The target is a carrier domain-containing protein from Elusimicrobiaceae.

Target sequence: MQQQTIDEIKTLIAENIDLGGNDVSGFGAEDAIFGDSGLCLDSLDAVELIMLLQKKYGILIENMQQGREVFKTMGTLADYIEKNRKK

Starting binder: PEEIKEKIYEALDKIGEKYPKERDFLIKELEENPSLFEFAEFIVEFIEEEDPESLVSALLLMAYFEKEGEEDAKERKKLARELAEFLKKEKENQ

The two are predicted to dock like this:
Amino acid sequence: MQQQTIDEIKTLIAENIDLGGNDVSGFGAEDAIFGDSGLCLDSLDAVELIMLLQKKYGILIENMQQGREVFKTMGTLADYIEKNRKK
Amino acid sequence: PEEIKEKIYEALDKIGEKYPKERDFLIKELEENPSLFEFAEFIVEFIEEEDPESLVSALLLMAYFEKEGEEDAKERKKLARELAEFLKKEKENQ
Repeated sequence: MQQQTIDEIKTLIAENIDLGGNDVSGFGAEDAIFGDSGLCLDSLDAVELIMLLQKKYGILIENMQQGREVFKTMGTLADYIEKNRKK
Repeated sequence: PEEIKEKIYEALDKIGEKYPKERDFLIKELEENPSLFEFAEFIVEFIEEEDPESLVSALLLMAYFEKEGEEDAKERKKLARELAEFLKKEKENQ
């Protein structure tokens, strides 16, 4: 179920990425991951997130178009993981 | 594409006086794995980091993860952030 995957991702981010005291508990499927709203991860956080997702789920982002669709929101990321996870 | 490559190499030349090992490592990885330039395009267009300084630091971190895995991940991220700050200070002084 998408919500369980969203909760897993939020835990992964909270445990591994320094959000400067920000809390992930309020983020859901419609929230943006990058940019001026939502989690507001910077480029180095984005790299770390991608590597964490690869380690945990075995997924790979192979091109720019795929990345734009996958990382649009928490929900799109969770959907992608559920469809493509190898672990 | 070709313009991003030139800007990346220019930024790498700037770091060579303080971070020569990191410069050499990333140059080698870019030659061996050109797909890193595609990742740079993703950062520019989607994460909106157009500065060559930020691109070099993100590529360095990505190259470390692909080559070494997650060992020392916190230390590598700290180094990448310090490198980005160094390059941004050099740009401001020009």

All structures and effects on binding described here come from computation, and none has been measured.

What happens with aspartate in place of the binder's Glu38 and lysine in place of its Met62? Glu38 grazes the target's Glu62 and Met64, while Met62 packs against its Val47 and Met51.

The modelled interface improves, and this design becomes the reference for the next step. Both new side chains only brush the target, but the binder's Phe42 gains contact with target Ile50, and its Ile47 with target Ala46. The benefit may come from this neighbouring packing, though it cannot be assigned to either substitution.

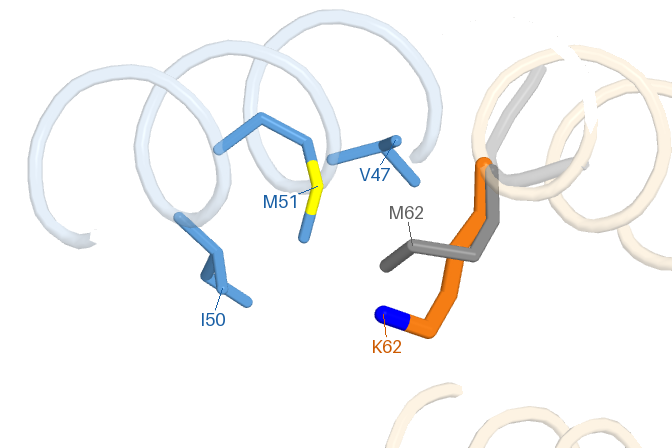
Lysine (new, orange) in place of binder Met62 (old, gray), with target Val47, Ile50 and Met51 in blue. The close-ups each come from a single predicted structure, whose polar contacts are dashed; a bond that most other predictions lack is treated as absent in the text.

How does the binder fare with aspartate in place of Glu41 and leucine in place of Phe65? Glu41 skims the target's Met64, and Phe65 lies against its Val47, Glu48 and Met51.

Predicted binding is about the same, so the reference stays. Asp41 grazes target Arg68, and Leu65 keeps only target Met51. A smaller hydrophobic side chain seems adequate at 65, despite covering less surface.

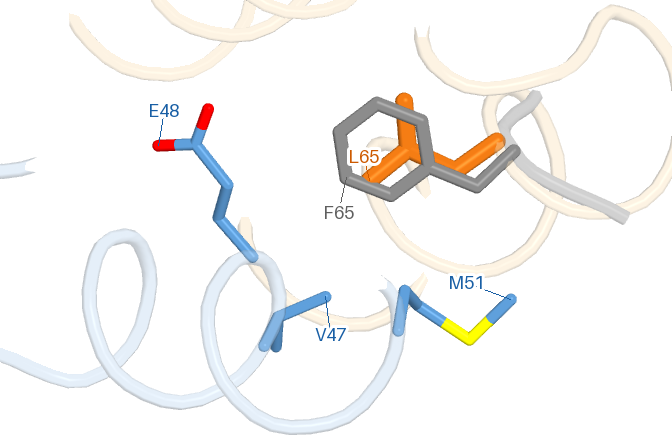
Leucine in place of binder Phe65, with target Val47, Glu48 and Met51.

What follows from tyrosine in place of the binder's Ala58 and histidine in place of its Arg81? Ala58 lightly touches the target's Ser43, Leu44 and Val47. Arg81 forms salt bridges with target Asp42 and Asp45 and rests on Leu44.

The pair underperforms in silico and is dropped. Tyr58 packs on all three of the alanine's neighbours, but the binder shifts, and His81 keeps only target Leu44. Histidine is shorter than arginine and mostly uncharged, so lost charge pairing is a plausible cause, as is crowding by the tyrosine.

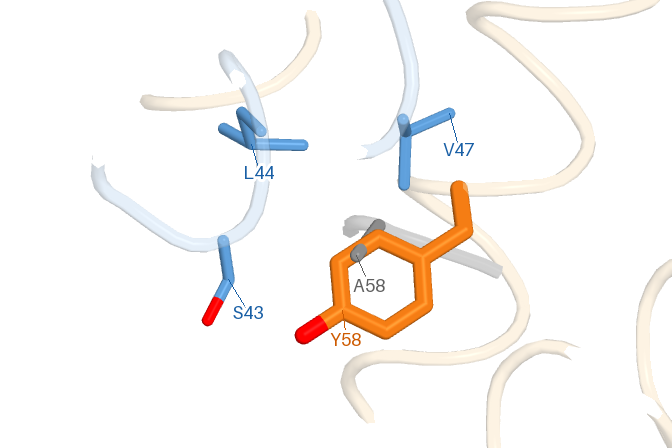
Tyrosine in place of binder Ala58, with target Ser43, Leu44 and Val47.

Does anything change with isoleucine in place of the binder's Glu41 and tyrosine in place of its Ala80? The glutamate just reaches target Met64, and the alanine packs on target Leu44.

The modelled interface holds steady, and the reference is retained. Ile41 has no lasting contact with the target, and Tyr80 meets the same leucine as before. The ring apparently finds little extra to bury.

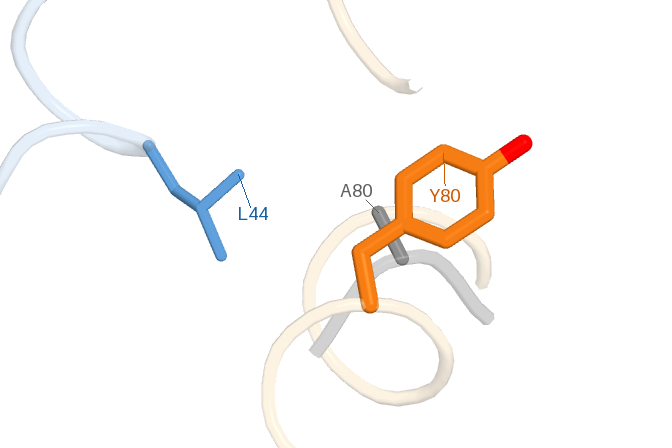
Tyrosine in place of binder Ala80, with target Leu44.

What is the effect of asparagine in place of the binder's Glu41, which grazes target Met64, and glutamate in place of its Phe46, which packs on target Gly67, Arg68 and Phe71?

The design performs much like the reference in silico and does not replace it. Asn41 settles against target Met64, and Glu46 forms a salt bridge with target Arg68. The new charge pair may offset the lost aromatic packing, or the phenylalanine may contribute little to begin with.

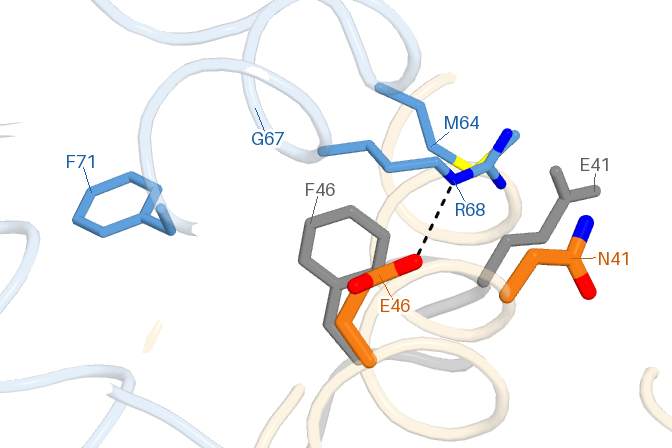
Glutamate in place of binder Phe46 and asparagine in place of Glu41, with target Met64, Gly67, Arg68 and Phe71.

How does lysine do in place of both Glu41 and Ala80 of the binder? These residues brush target Met64 and pack on target Leu44, respectively.

No real change in binding is predicted, and neither lysine is kept. Lys41 makes no steady contact, while Lys80 adds salt bridges to target Asp45 and Glu48. However, the binder shifts, and its Glu45 loses a salt bridge to target Arg68. Gains in one area may be cancelled in another, and the binder's Lys77 already pairs with both acids in the reference.

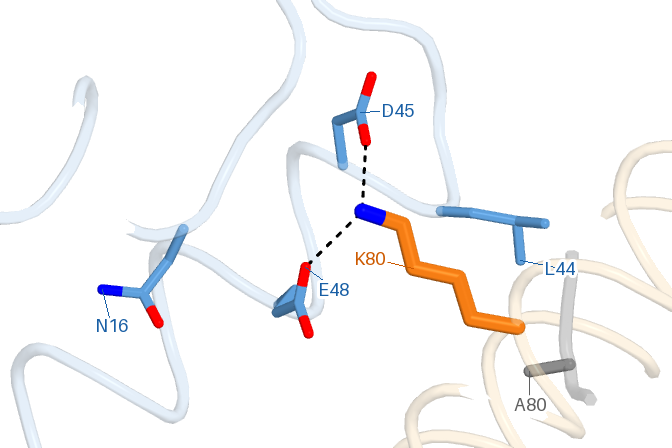
Lysine in place of binder Ala80, with the old binder laid onto the new pose and target Asn16, Leu44, Asp45 and Glu48 shown.

What comes of serine in place of both Phe65 and Lys77 in the binder? Phe65 covers target Val47, Glu48 and Met51. Lys77 lies along target Leu44 and forms salt bridges with Asp45 and Glu48.

This step is predicted to weaken binding and is set aside. Ser65 touches only target Met51, and Ser77 has no stable contact. Serine offers little hydrophobic surface and no charge, so either loss could explain the result.

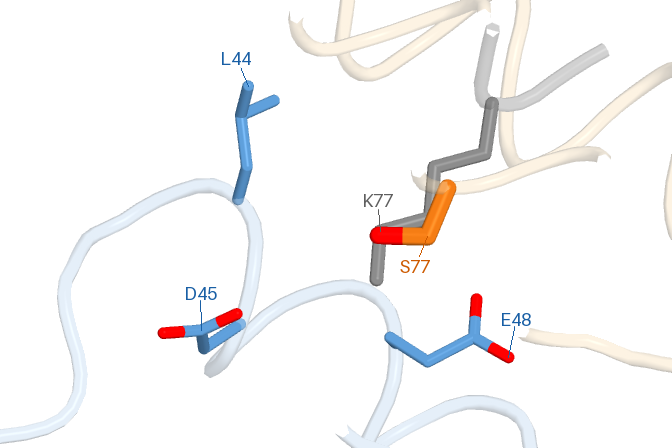
Serine in place of binder Lys77, with target Leu44, Asp45 and Glu48.

And what of methionine in place of both Glu41 and Phe46 in the binder? The first skims target Met64, and the second sits on target Gly67, Arg68 and Phe71.

The modelled interface is about as good as before, leaving the reference in place. Met41 still only grazes target Met64. Met46 packs on target Phe34 instead of the former partners, and its backbone hydrogen-bonds to that of target Gly35. This looks like an even exchange of contacts.

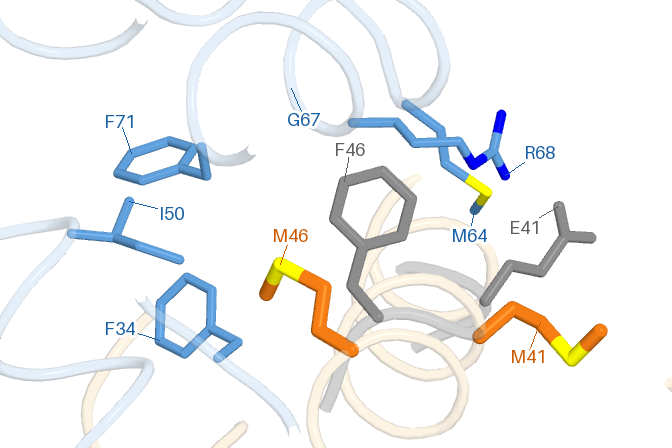
Methionine in place of binder Phe46 and Glu41, with target Phe34, Ile50, Met64, Gly67, Arg68 and Phe71.

What results from isoleucine in place of the binder's Phe46 and threonine in place of its Ile47? Phe46 contacts target Gly67, Arg68 and Phe71, and Ile47 contacts target Phe34, Ser43 and Ala46.

The modelled interface improves greatly, making this the new reference. Ile46 packs on target Phe34, Gly67 and Phe71, while Thr47 keeps only Phe34. The binder's Phe39, Phe42 and Ile43 gain contacts with target Glu62, Ile61 and Ser43, respectively. Two smaller side chains may let this helix seat more snugly, although their separate shares are unknown.

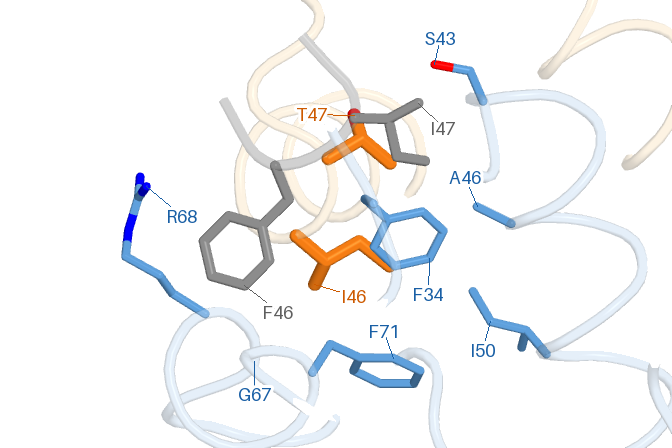
Isoleucine in place of binder Phe46 and threonine in place of Ile47, with target Phe34, Ser43, Ala46, Ile50, Gly67, Arg68 and Phe71.

Where does the binder stand with glutamine in place of Ala58 and glutamate in place of Phe65? Ala58 sits just within reach of target Ser43, Leu44 and Val47, and Phe65 packs on target Val47 and Met51.

It underperforms in silico, so both substitutions are discarded. Gln58 hydrogen-bonds to target Ser43 and packs on Val47, while Glu65 retains only Met51. The binder's Leu61 and Lys77 both lose their packing on target Leu44. A charge probably suits the hydrophobic patch at 65 poorly, and the longer residue at 58 may push its neighbours away.

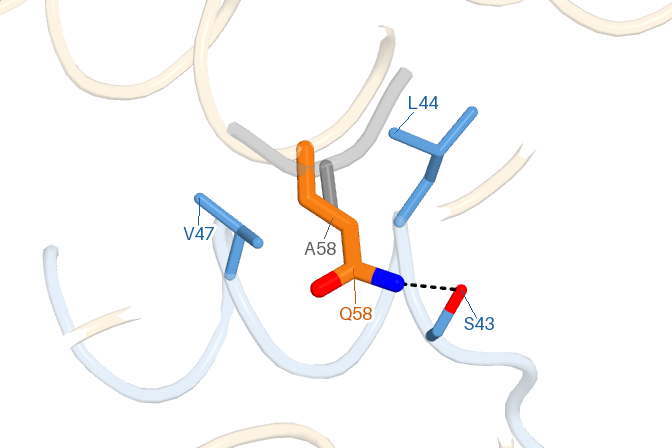
Glutamine in place of binder Ala58, with target Ser43, Leu44 and Val47.

What do methionine in place of the binder's Ile46 and leucine in place of its Thr47 bring? Both old residues touch target Phe34, and Ile46 also meets target Gly67 and Phe71.

The modelled interface deteriorates sharply, and the reference stands. Met46 packs on target Phe34, Arg68 and Phe71, and Leu47 on Phe34, Ser43 and Ala46. Yet the binder's Phe39 loses target Glu62, and its Phe42 loses target Ile61. These contacts arrived with isoleucine and threonine, which suggests that the new pair undoes a close fit of the helix.

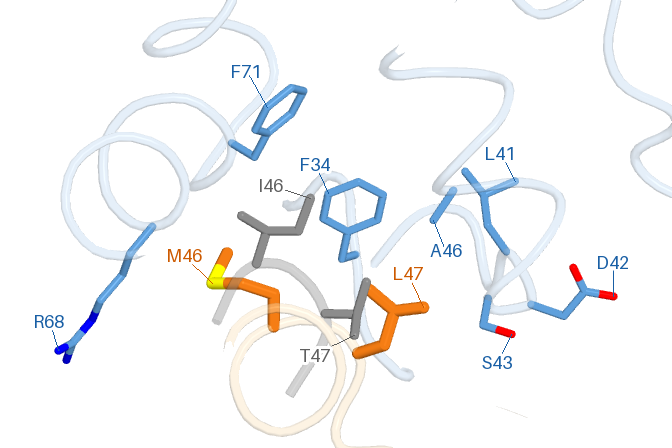
Methionine in place of binder Ile46 and leucine in place of Thr47, with target Phe34, Leu41, Asp42, Ser43, Ala46, Arg68 and Phe71.

How does the design respond to isoleucine in place of the binder's Thr47, which rests on target Phe34, and aspartate in place of its Ser57, which brushes target Leu44?

Weaker binding is predicted, and the pair is not kept. Ile47 packs on target Phe34 and Ser43, and Asp57 on Leu44, but the binder's Glu49 loses its hydrogen bonds to target Ser43. The larger residue at 47 may disturb that polar contact. Asp57 could also be responsible, since it brings negative charge toward an acidic part of the target.

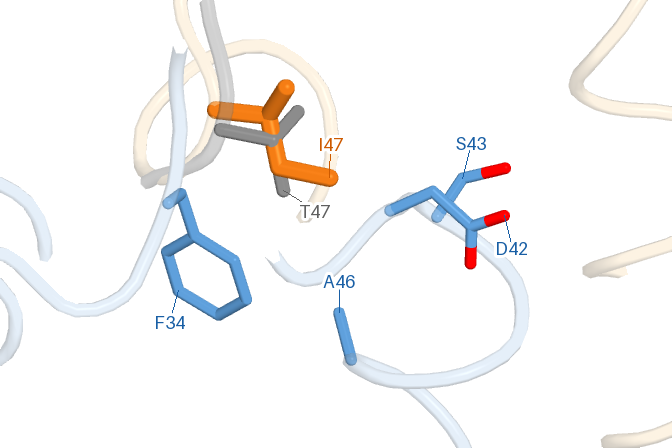
Isoleucine in place of binder Thr47, with target Phe34, Asp42, Ser43 and Ala46.

What happens with tryptophan in place of the binder's Phe39 and glutamine in place of its Glu48? Phe39 packs on target Val47, Ile50 and Glu62, and the binder's Glu48 forms a salt bridge with target Arg68.

The design underperforms by a wide margin in silico and is left behind. Trp39 keeps target Val47 and Ile50 but misses Glu62. Gln48 touches target Arg68 without pairing charges, and the binder's Glu45 loses its hydrogen bond to that arginine's backbone. An oversized ring, a loosened hold on the arginine, or both may be to blame.

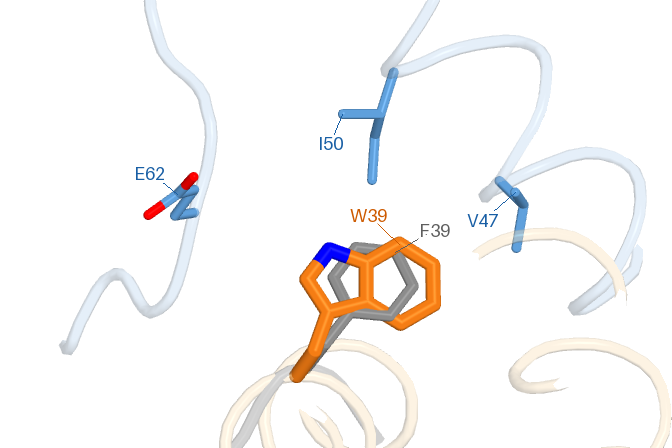
Tryptophan in place of binder Phe39, with target Val47, Ile50 and Glu62.

How does tyrosine fare in place of both Ala58 and Glu66 of the binder? Ala58 grazes target Ser43, Leu44 and Val47, and Glu66 lies near the like-charged target Glu62.

This step is predicted to weaken binding substantially, so the reference is unchanged. Tyr58 packs on the same three residues and hydrogen-bonds to target Ser43, while Tyr66 meets target Met51. Meanwhile, the binder's Glu45 and Glu49 lose hydrogen bonds to the target backbone. Every enlargement at 58 has accompanied a poorer result, suggesting limited room, though none was tested alone.

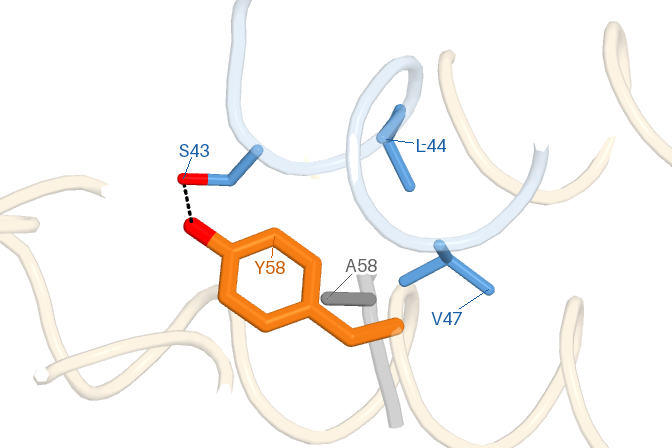
Tyrosine in place of binder Ala58, with target Ser43, Leu44 and Val47.

What follows from serine in place of the binder's Phe65 and glutamine in place of its Arg81? Phe65 covers target Val47 and Met51, while Arg81 pairs with target Asp42 and Asp45 and lies on Leu44.

The modelled interface deteriorates, and neither substitution is carried forward. Ser65 keeps only target Met51, and Gln81 only target Leu44. Neutral glutamine cannot replace the salt bridges, and serine offers little hydrophobic cover. Both losses probably matter, but this step cannot separate them.

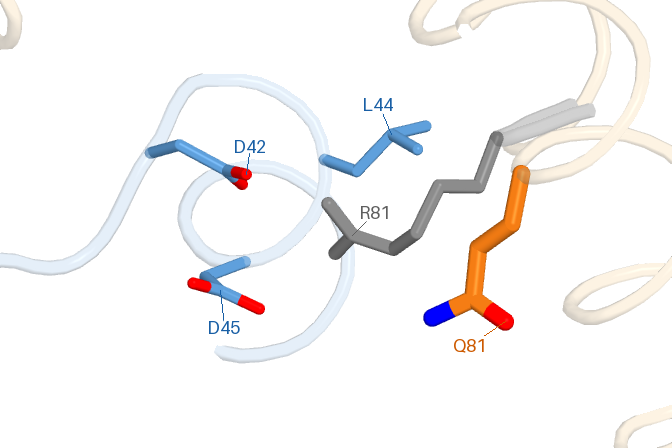
Glutamine in place of binder Arg81, with target Asp42, Leu44 and Asp45.

What is the effect of isoleucine in place of the binder's Phe42 and tryptophan in place of its Glu45? Phe42 nestles among target Ile50, Ile61, Glu62, Met64 and Gly67. Glu45 hydrogen-bonds to the backbone of target Gly67 and Arg68.

Much weaker binding is predicted, and the reference remains. Ile42 reaches only target Ile61, and Trp45 lies on target Gln66 and Gly67 without the hydrogen bonds. Isoleucine likely underfills the ring's site, while tryptophan lacks the carboxylate that can accept bonds from backbone amides.

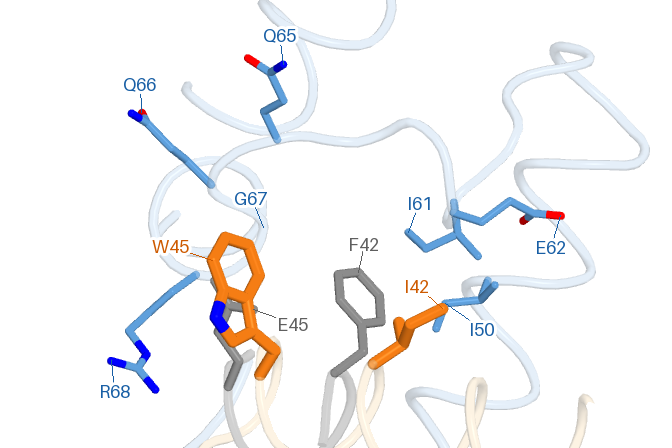
Isoleucine in place of binder Phe42 and tryptophan in place of Glu45, with target Ile50, Ile61, Glu62, Gln65, Gln66, Gly67 and Arg68.

What comes of threonine in place of the binder's Glu70 and lysine in place of its Ala73? Glu70 packs on target Met51 and forms a salt bridge with target Lys55, whereas Ala73 has no steady contact.

The design outperforms the reference in silico, and both substitutions are kept. Thr70 stays on target Met51 but gives up the salt bridge. Lys73 hydrogen-bonds to target Asn16 and pairs with target Glu48. Extending positive charge along this acidic face is a likely reason, although the threonine may contribute too.

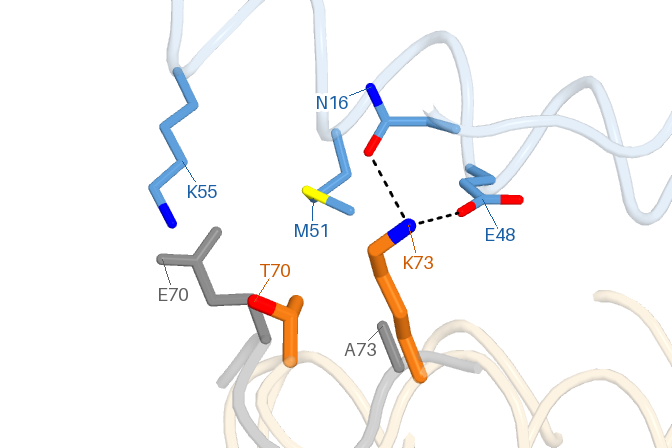
Threonine in place of binder Glu70 and lysine in place of Ala73, with target Asn16, Glu48, Met51 and Lys55.

That design is the best overall and is predicted to bind far more strongly than the starting binder. It carries Asp38, Ile46, Thr47, Lys62, Thr70 and Lys73.

Final binder: PEEIKEKIYEALDKIGEKYPKERDFLIKELEENPSLFDFAEFIVEITEEEDPESLVSALLLKAYFEKEGTEDKKERKKLARELAEFLKKEKENQ

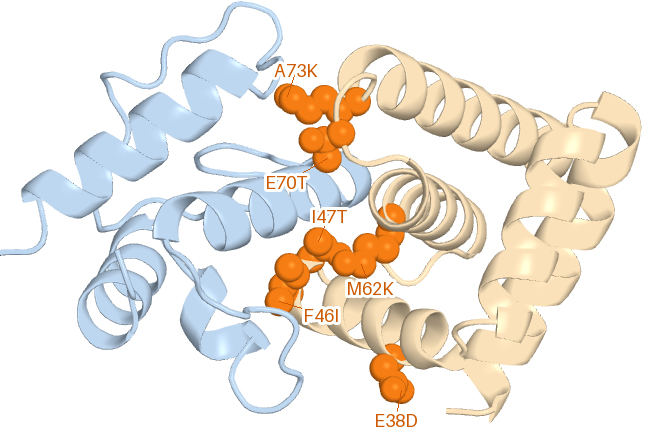
The whole final complex, with the target in pale blue, the binder in pale orange and side chains that differ from the start as orange spheres.

The predictions favor a hydrophobic centre fitted to the target's shape. The binder's Phe39 and Phe42 cover the area around target Ile50, while Leu61 and a sizeable hydrophobic residue at 65 cover the stretch from target Leu44 to Met51. Near target Phe34, the preferred binder pair is the compact Ile46 and Thr47.

Around that centre, the models favor complementary polar groups. The binder's Lys73, Lys77 and Arg81 face the target's Asp42, Asp45 and Glu48. Its Glu45 and Glu48 hold the region around target Arg68, and its Glu49 hydrogen-bonds to target Ser43. Binder positions 41 and 80 appear tolerant of change.

Since substitutions came in pairs, the cautions are inferences. The predictions argue against enlarging the binder's Phe39, Thr47 or Ala58, shrinking its Phe42, putting serine or glutamate at 65, or removing its charges at 45, 48, 77 and 81. They favor side chains that preserve their neighbours' fit over those that merely add contacts of their own.